# Tuning a nanobody against a HigA family antidote protein

The surface this nanobody covers is mostly helical: a patch of aliphatic and aromatic side chains, bordered by polar residues and an N-terminal loop. It belongs to a HigA family addiction module antidote protein from Coriobacteriia. All structures here are computed, and every gain, loss or tie is an estimate rather than a measurement.

Target sequence, possibly one domain of the protein: MGISQYRLAKAIHKPQSAISDIVHGRRAITTEMAWLLSQALGTTPQFWLNLETTYQLKTFDTTAMPQVVAL

Starting nanobody: QVQLQESGGGLVQAGGSLRLSCAASGSTSSINAMGWYRQAPGKEREFVAGIYFNDSTNYADSVKGRFTISRDNDTVYLQMNSLKPEDTAVYYCAAARGPLALLLGEDVYWGQGTQVTVSS

In silico complex, binder last:
């Protein structure tokens, strides 16, 4: 059984909306949040930051980016 | 819509091994976390193991060193070694948008469950 968003939000002293936004991909995990989640859930902060970085690169939309010519 | 198909459960003697499989199908492009939960009779469903799209993993303390989660594309496996009678439960595959959803067990797609029974 998982931990509810409400219980997690209370444990880390953040609004439940912050947890919900992360769950639904609307909010990135910051260094502060990574540390808070690591304390509450028994992970390392690196676990969260590495996943966030990989996720951001995986989902980055390059179609709006300018063409870049390698040096 | 994501569909999860579990297999590999059964009866095994204590100290034995089982390997569970979970194949995900449907709209899986937004699934970045998969894992396993289990529920013993009269108890709450509990997290067992998770694997994420960067292949990092985490485990419940009760199974560390005995269970190994792995992934091949949209199929996730749970290798269960050194099984104990307290591992007896229905095991549910879970799929989620991300690791926090999976660990909270909220907004998760669930499989039908597969029974694992460990006899003493």
């Amino acid at each position: 059984m998982g931990i509810s968003q409400y219980r997690l939000a209370k444990a880390i002293h953040k609004p439940q909306s912050a947890i919900s936004d992360i769950v639904h991909g609307r909010r990135a995990i910051t260094t502060e949040m990574a540390w808070l989640l690591s304390q509450a859930l028994g992970t390392t902060p690196q676990f969260w930051l590495n996943l966030e970085t990989t996720y951001q690169l995986k989902t980055f939309d390059t179609t709006a980016m300018p063409q870049v010519v390698a040096l | 819509q994501v569909q999860l198909q579990e297999s590999g459960g059964g009866l095994v003697q204590a100290g034995g091994s089982l390997r569970l499989s979970c194949a995900a199908s449907g709209s899986t492009s937004s699934i970045n976390a998969m894992g396993w939960y289990r529920q013993a009779p009269g108890k709450e469903r509990e997290f067992v193991a998770g694997i994420y799209f960067n292949d990092s993993t985490n485990y419940a303390d009760s199974v560390k060193g005995r269970f190994t989660i792995s992934r091949d594309n949209d199929t996730v496996y749970l290798q269960m070694n050194s099984l104990k009678p307290e591992d007896t439960a229905v095991y549910y595959c879970a799929a989620a948008r991300g690791p926090l959803a999976l660990l909270l067990g909220e907004d998760v797609y669930w499989g039908q469950g597969t029974q694992v029974t460990v006899s003493s």

Numbering is sequential along each chain, not by an antibody scheme. In the starting model, the binder's CDR3 loop reaches across target I22, V23 and W48 to the N-terminal region, while CDR2 lies along the helix from target F47 to K58. Each variant is built on and compared with the running best, initially this starting design.

## L100R

The variant L100R ranks far lower than the start. In CDR3, leucine 100 nestles among target L8, I22, V23 and W48, whereas with arginine the binder cannot be placed reliably. The likely cause is the cost of burying a charge among nonpolar side chains.

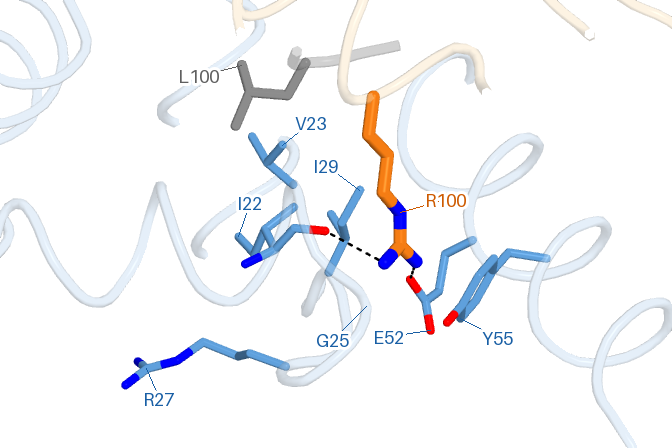
L100R, with the old side chain in gray, the new in orange, and target residues including I22, V23 and Y55 in blue. Here and below, any dashes link polar atoms that lie close in one sampled model; the description keeps to bonds found in a majority of the models.

## Y52R

With Y52R, the nanobody is predicted to bind much more weakly. This CDR2 tyrosine rests against target F47 and L51, and no dependable complex emerges once it is replaced. A flexible, charged arginine is probably a poor substitute for a ring on this hydrophobic surface.

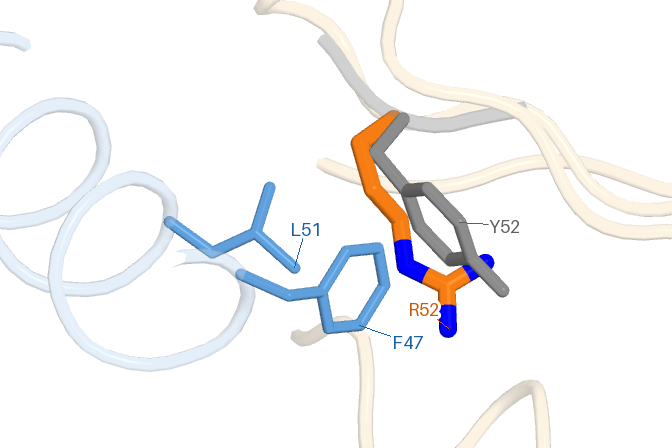
Y52R beside target F47 and L51.

## F53I + L100I + L104R

Together, F53I + L100I + L104R rank far lower. Beforehand, binder F53 meets target T54 and K58, L100 occupies the hydrophobic patch, and L104 lies against target I3, Q5 and L8. The variant's binding mode is uncertain. A charge at 104 is a plausible culprit, but the three effects cannot be separated.

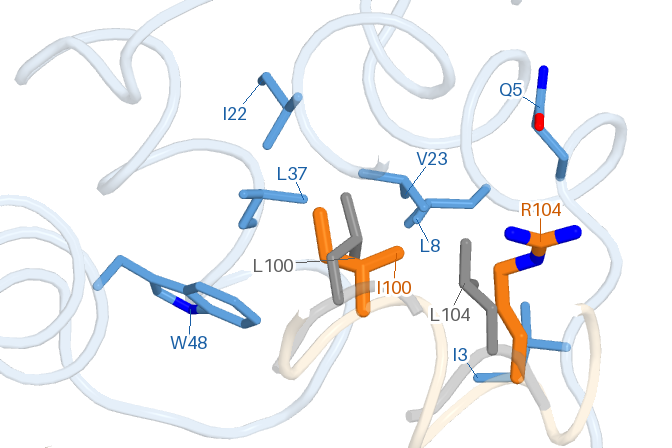
L100I and L104R near target I3, L8, I22, V23 and W48.

## D107N

D107N leaves the ranking about level, and the start remains the running best. The CDR3 aspartate hydrogen-bonds to target H24; asparagine also makes this bond and leans on target V23 and H24. The negative charge therefore seems unnecessary.

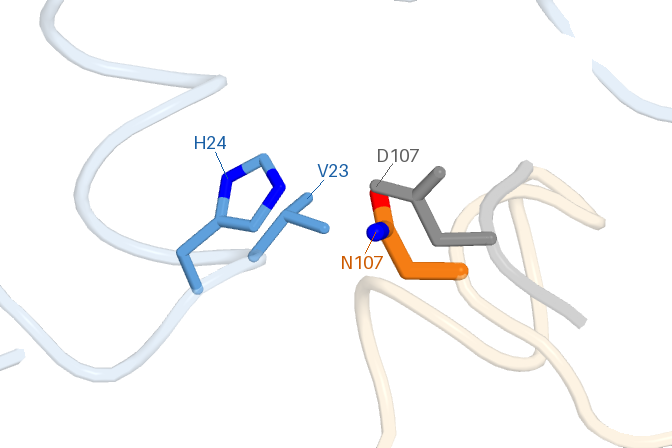
D107N beside target V23 and H24.

## R97Y + L104Y + E106Q

The CDR3 combination R97Y + L104Y + E106Q is predicted to bind more weakly. In the running best, R97 hydrogen-bonds to the backbone of target H24, L104 pairs backbone to backbone with target I3, and E106 hydrogen-bonds to target Q5. The new model is too uncertain to show which interactions survive.

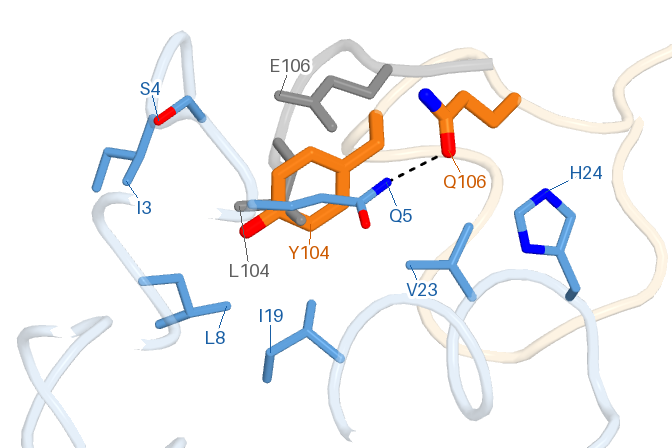
L104Y and E106Q near target I3, S4, Q5 and L8.

## R97Y

On its own, R97Y ranks about the same and is not kept. Tyrosine gives up arginine's bond to the target H24 backbone, but lies against target H24, G25 and Y55 and hydrogen-bonds to the last. This apparently even trade suggests that the preceding loss involves L104Y, E106Q or both.

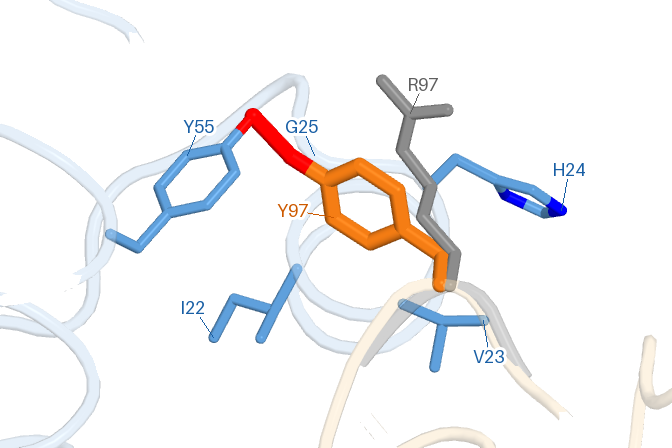
R97Y near target H24, G25 and Y55.

## F53S

F53S is predicted to bind more tightly and becomes the running best. The CDR2 phenylalanine leans on target T54 and K58, whereas serine only grazes target L51 and T54. Reduced contact does not explain a gain, though a bulky ring may sit awkwardly at this polar edge.

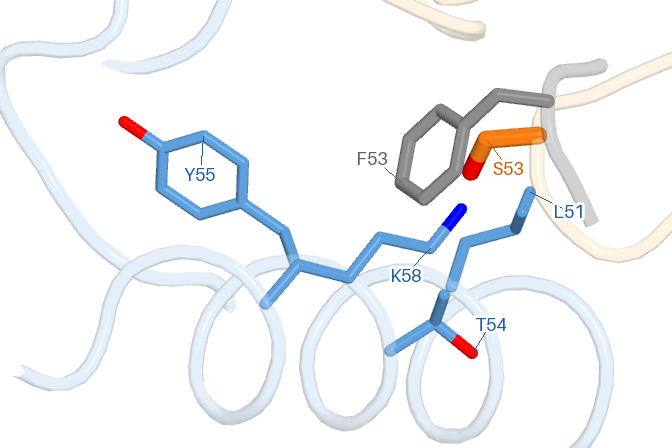
F53S near target L51, T54, Y55 and K58.

## N54S

Next door in CDR2, N54S ranks far lower than the running best. Asparagine fits against target L51 and T54, which the shorter serine scarcely reaches. Contacts appear elsewhere, including a backbone hydrogen bond from binder L103 to target G2, but they apparently cannot replace the fit along the helix.

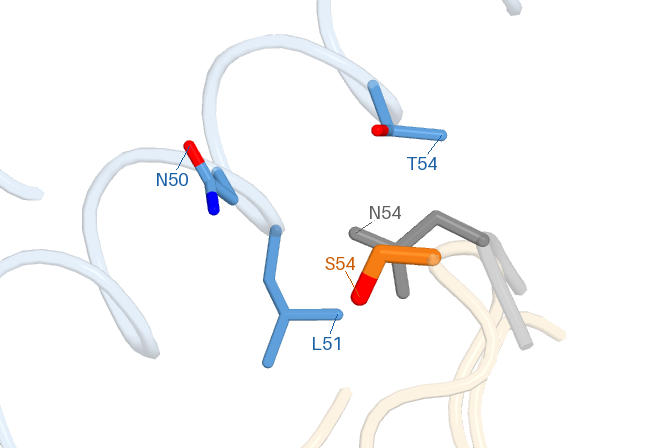
N54S beside target N50, L51 and T54.

## L104Y

The single substitution L104Y is predicted to bind much more weakly. Leucine tucks against target I3 and L8, and tyrosine leaves the complex without a trustworthy arrangement. Its larger, rigid side chain may not fit, which could also account for the earlier loss with R97Y + L104Y + E106Q.

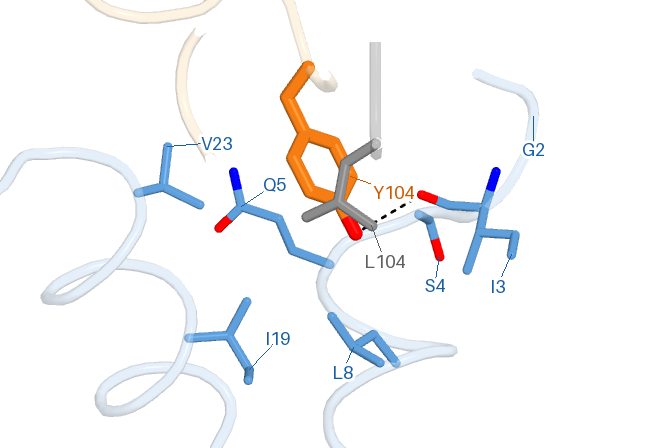
L104Y among target I3, Q5, L8 and I19.

## L100F + E106R + D107V

A much lower rank follows L100F + E106R + D107V. These substitutions replace the leucine lying on target I22, V23 and W48, along with the acidic side chains bonded to target Q5 and H24. The variant does not settle convincingly on the target, so no single substitution can be blamed.

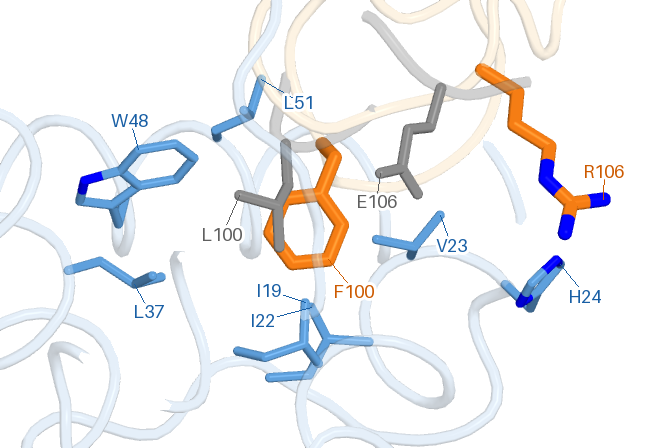
L100F and E106R with target I22, V23, H24 and W48.

## N58L

N58L ranks lower. The CDR2 asparagine has no lasting contact with the target, and leucine only brushes target T43 and F47. Other contacts shift: binder S56 gains target F47, for example, while binder N54 loses target L51 and binder L100 loses target V23. The rearrangement may cost more than it returns.

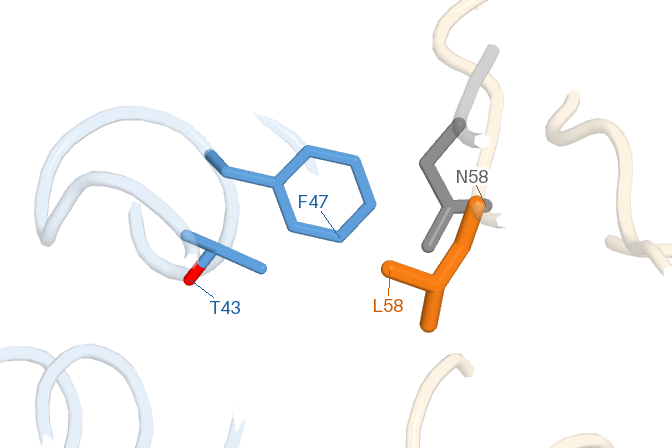
N58L near target T43 and F47.

## P99F

With P99F, the nanobody is predicted to bind much more tightly, and this substitution joins F53S in the running best. Proline and phenylalanine at this CDR3 position both contact target F47, W48 and L51, but the larger aromatic ring probably covers them more fully. CDR2 also adjusts, with binder Y52 trading target F47 for T54 and binder N54 forming a hydrogen bond to that threonine.

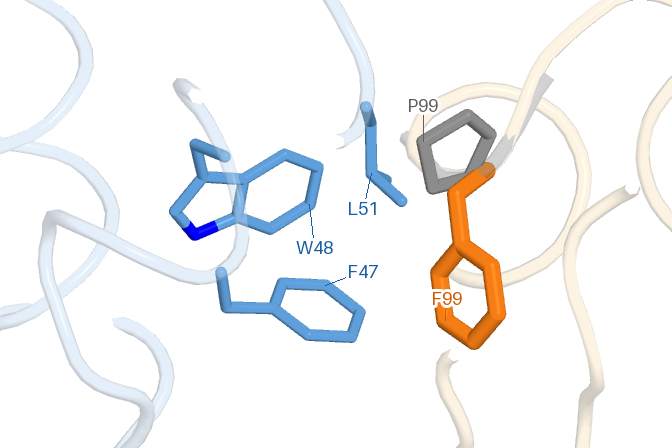
P99F against target F47, W48 and L51.

## L104N

L104N ranks far below the new running best. Leucine sits against target I3, Q5 and L8; with asparagine, the binder's placement becomes unreliable. Asparagine is similar in size but polar, so together with the tyrosine result this suggests that both shape and hydrophobicity matter here.

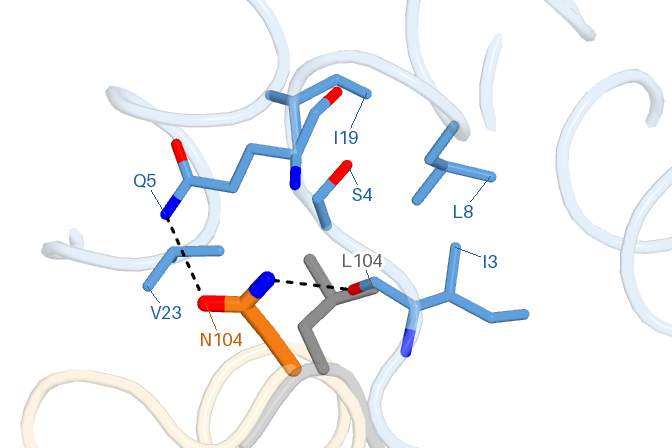
L104N near target I3, S4, Q5 and L8.

## S53I + D55G + G98F

The variant S53I + D55G + G98F ranks higher, and all three substitutions are carried forward. In CDR2, isoleucine 53 rests on target T54, which serine hardly reaches, while position 55 makes no stable contact before or after. In CDR3, a glycine with no steady partner gives way to a ring lying on target H24, G25 and Y55. That added surface is an appealing explanation, but no variant isolates G98F.

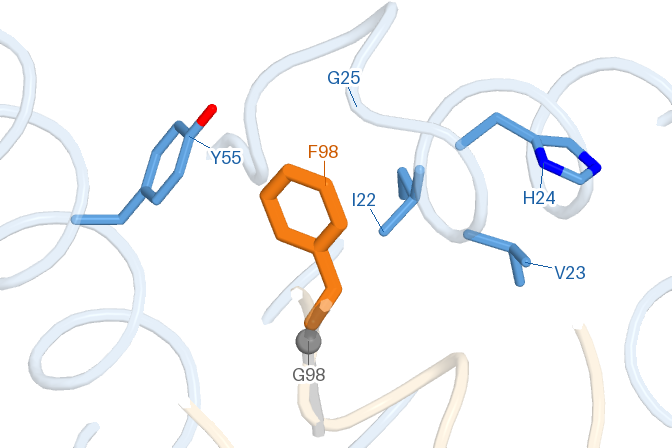
G98F beside target H24, G25 and Y55.

## A101M

The A101M variant is predicted to bind more weakly. The CDR3 alanine just skims target V23, whereas methionine presses on target V23 and H24. Meanwhile, binder L100 loses contact with target I22, so the longer side chain may be nudging its neighbor out of place.

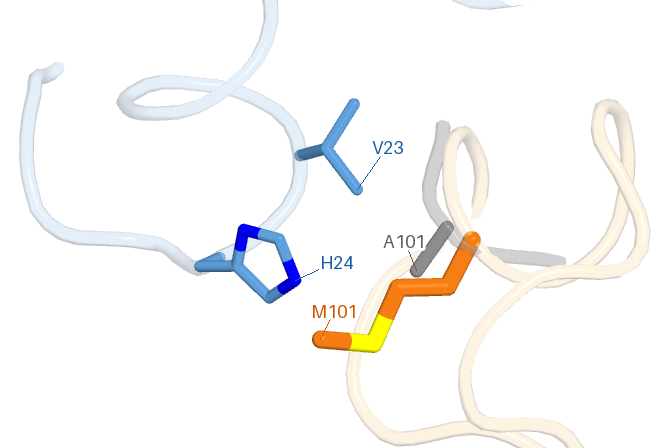
A101M beside target V23 and H24.

## F98Y

F98Y ranks far lower. Tyrosine retains phenylalanine's contacts with target H24, G25 and Y55 and adds V23, so the contacts do not explain the drop. One possibility is that the hydroxyl sheds water without finding a hydrogen-bond partner.

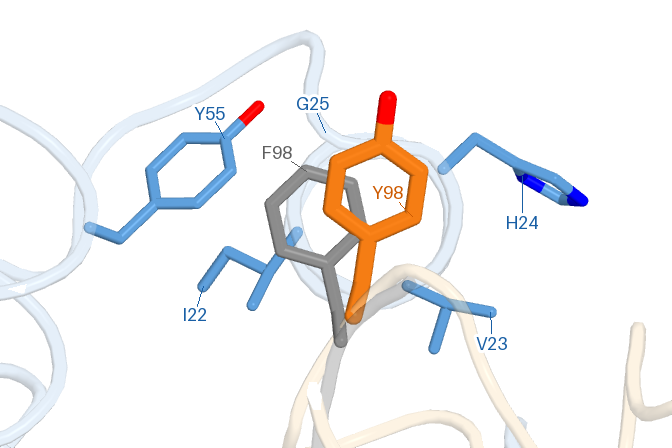
F98Y near target V23, H24, G25 and Y55.

## S29T + S30N + D107G

Predicted binding is essentially unchanged by S29T + S30N + D107G, and the running best stands. In CDR1, position 29 keeps its backbone hydrogen bond with target K58, and position 30 loses only a faint touch on that lysine. Glycine 107 drops the bond to target H24, which suggests that it is dispensable, unless the other substitutions compensate.

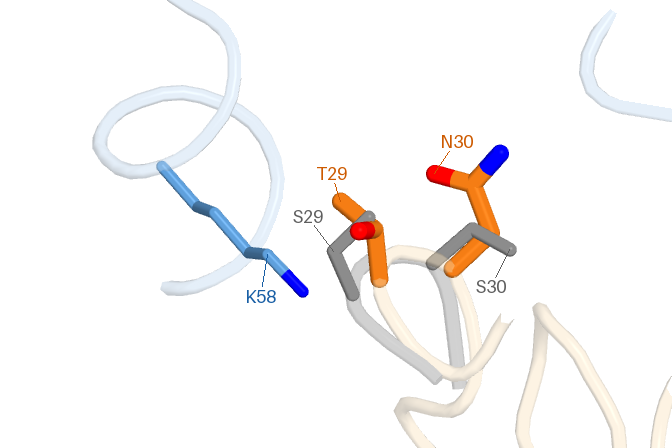
S29T and S30N near target K58.

## S30V + L100F + L103I

Combining S30V + L100F + L103I gives a far lower rank. Valine 30 has no steady target partner, phenylalanine 100 adds target L8 and L37 to leucine's contacts, and isoleucine 103 keeps target W48 but exchanges L41 for F47. Binder F99 loses target F47, and binder N54 loses its bond to target T54. Crowding in the hydrophobic center is plausible, although the individual effects remain unresolved.

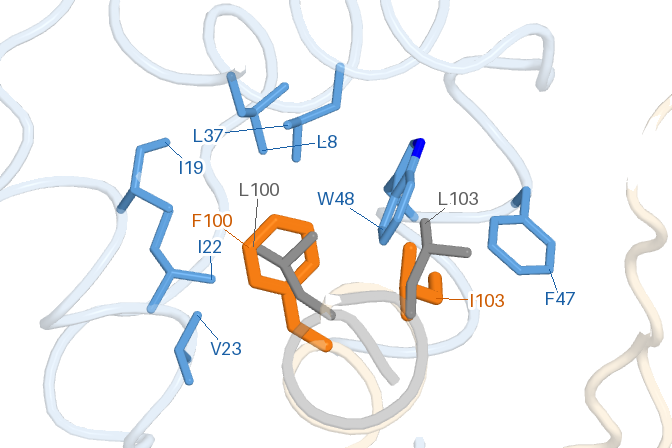
L100F and L103I among target L8, I22, L37, F47 and W48.

## E106S

E106S ranks on a par with the running best and is not adopted. The CDR3 glutamate lies against target Q5, and serine hydrogen-bonds to the same residue. A small polar group appears to serve as well as a long, charged one at this edge.

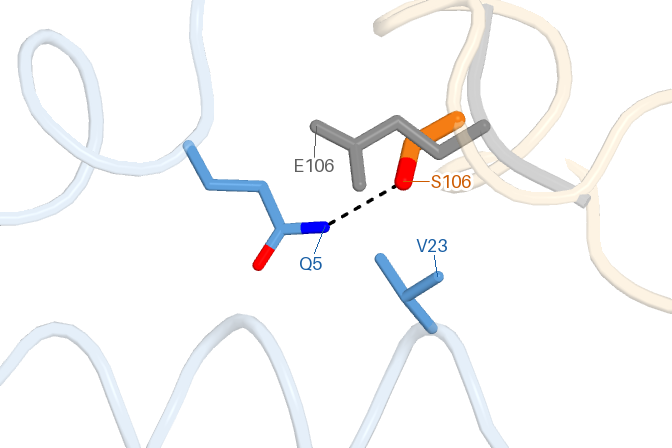
E106S with target Q5 and V23.

## The final design

The best design overall carries F53I + D55G + G98F + P99F relative to the start. It ranks far higher than the starting nanobody, and its interface is predicted with confidence.

Final sequence: QVQLQESGGGLVQAGGSLRLSCAASGSTSSINAMGWYRQAPGKEREFVAGIYINGSTNYADSVKGRFTISRDNDTVYLQMNSLKPEDTAVYYCAAARFFLALLLGEDVYWGQGTQVTVSS

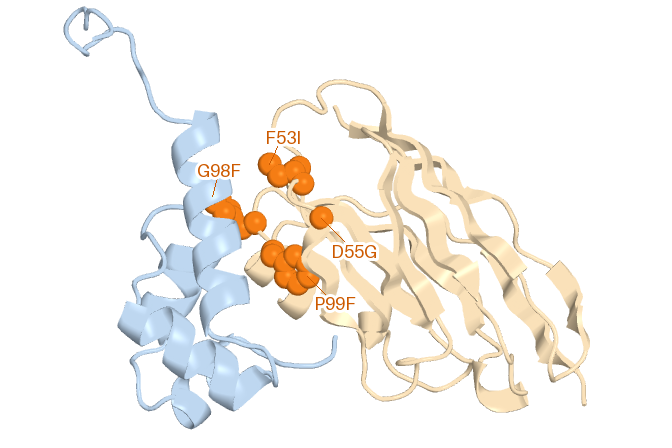
The final complex, with the target in pale blue, the binder in pale orange and the side chains that differ from the start as orange spheres.

## What this target wants from a binder

The predictions favor a closely fitted hydrophobic CDR3. The clearest gain is phenylalanine at binder position 99, over target F47, W48 and L51. Leucines complete the center: 100 on target I22, V23 and W48, 103 on target L41 and W48, and 104 on target I3, Q5 and L8. At binder position 98, phenylalanine is strongly preferred to tyrosine beside target H24, G25 and Y55.

Along the helix bearing target L51 and T54, the models favor keeping binder Y52 and N54. Binder position 53 does better with serine than phenylalanine and accepts isoleucine in the final combination. The rim is more forgiving, with binder R97Y, E106S and D107N each about neutral.

The substitutions to avoid in the binder, by these predictions, are arginine at 52 or 100, tyrosine or asparagine at 104, serine at 54, leucine at 58 and methionine at 101. Phenylalanine at 100 is also suspect, though it appears only in combinations. Extra contact alone is a poor guide: a new side chain should suit the surface beneath it and leave its neighbors well seated.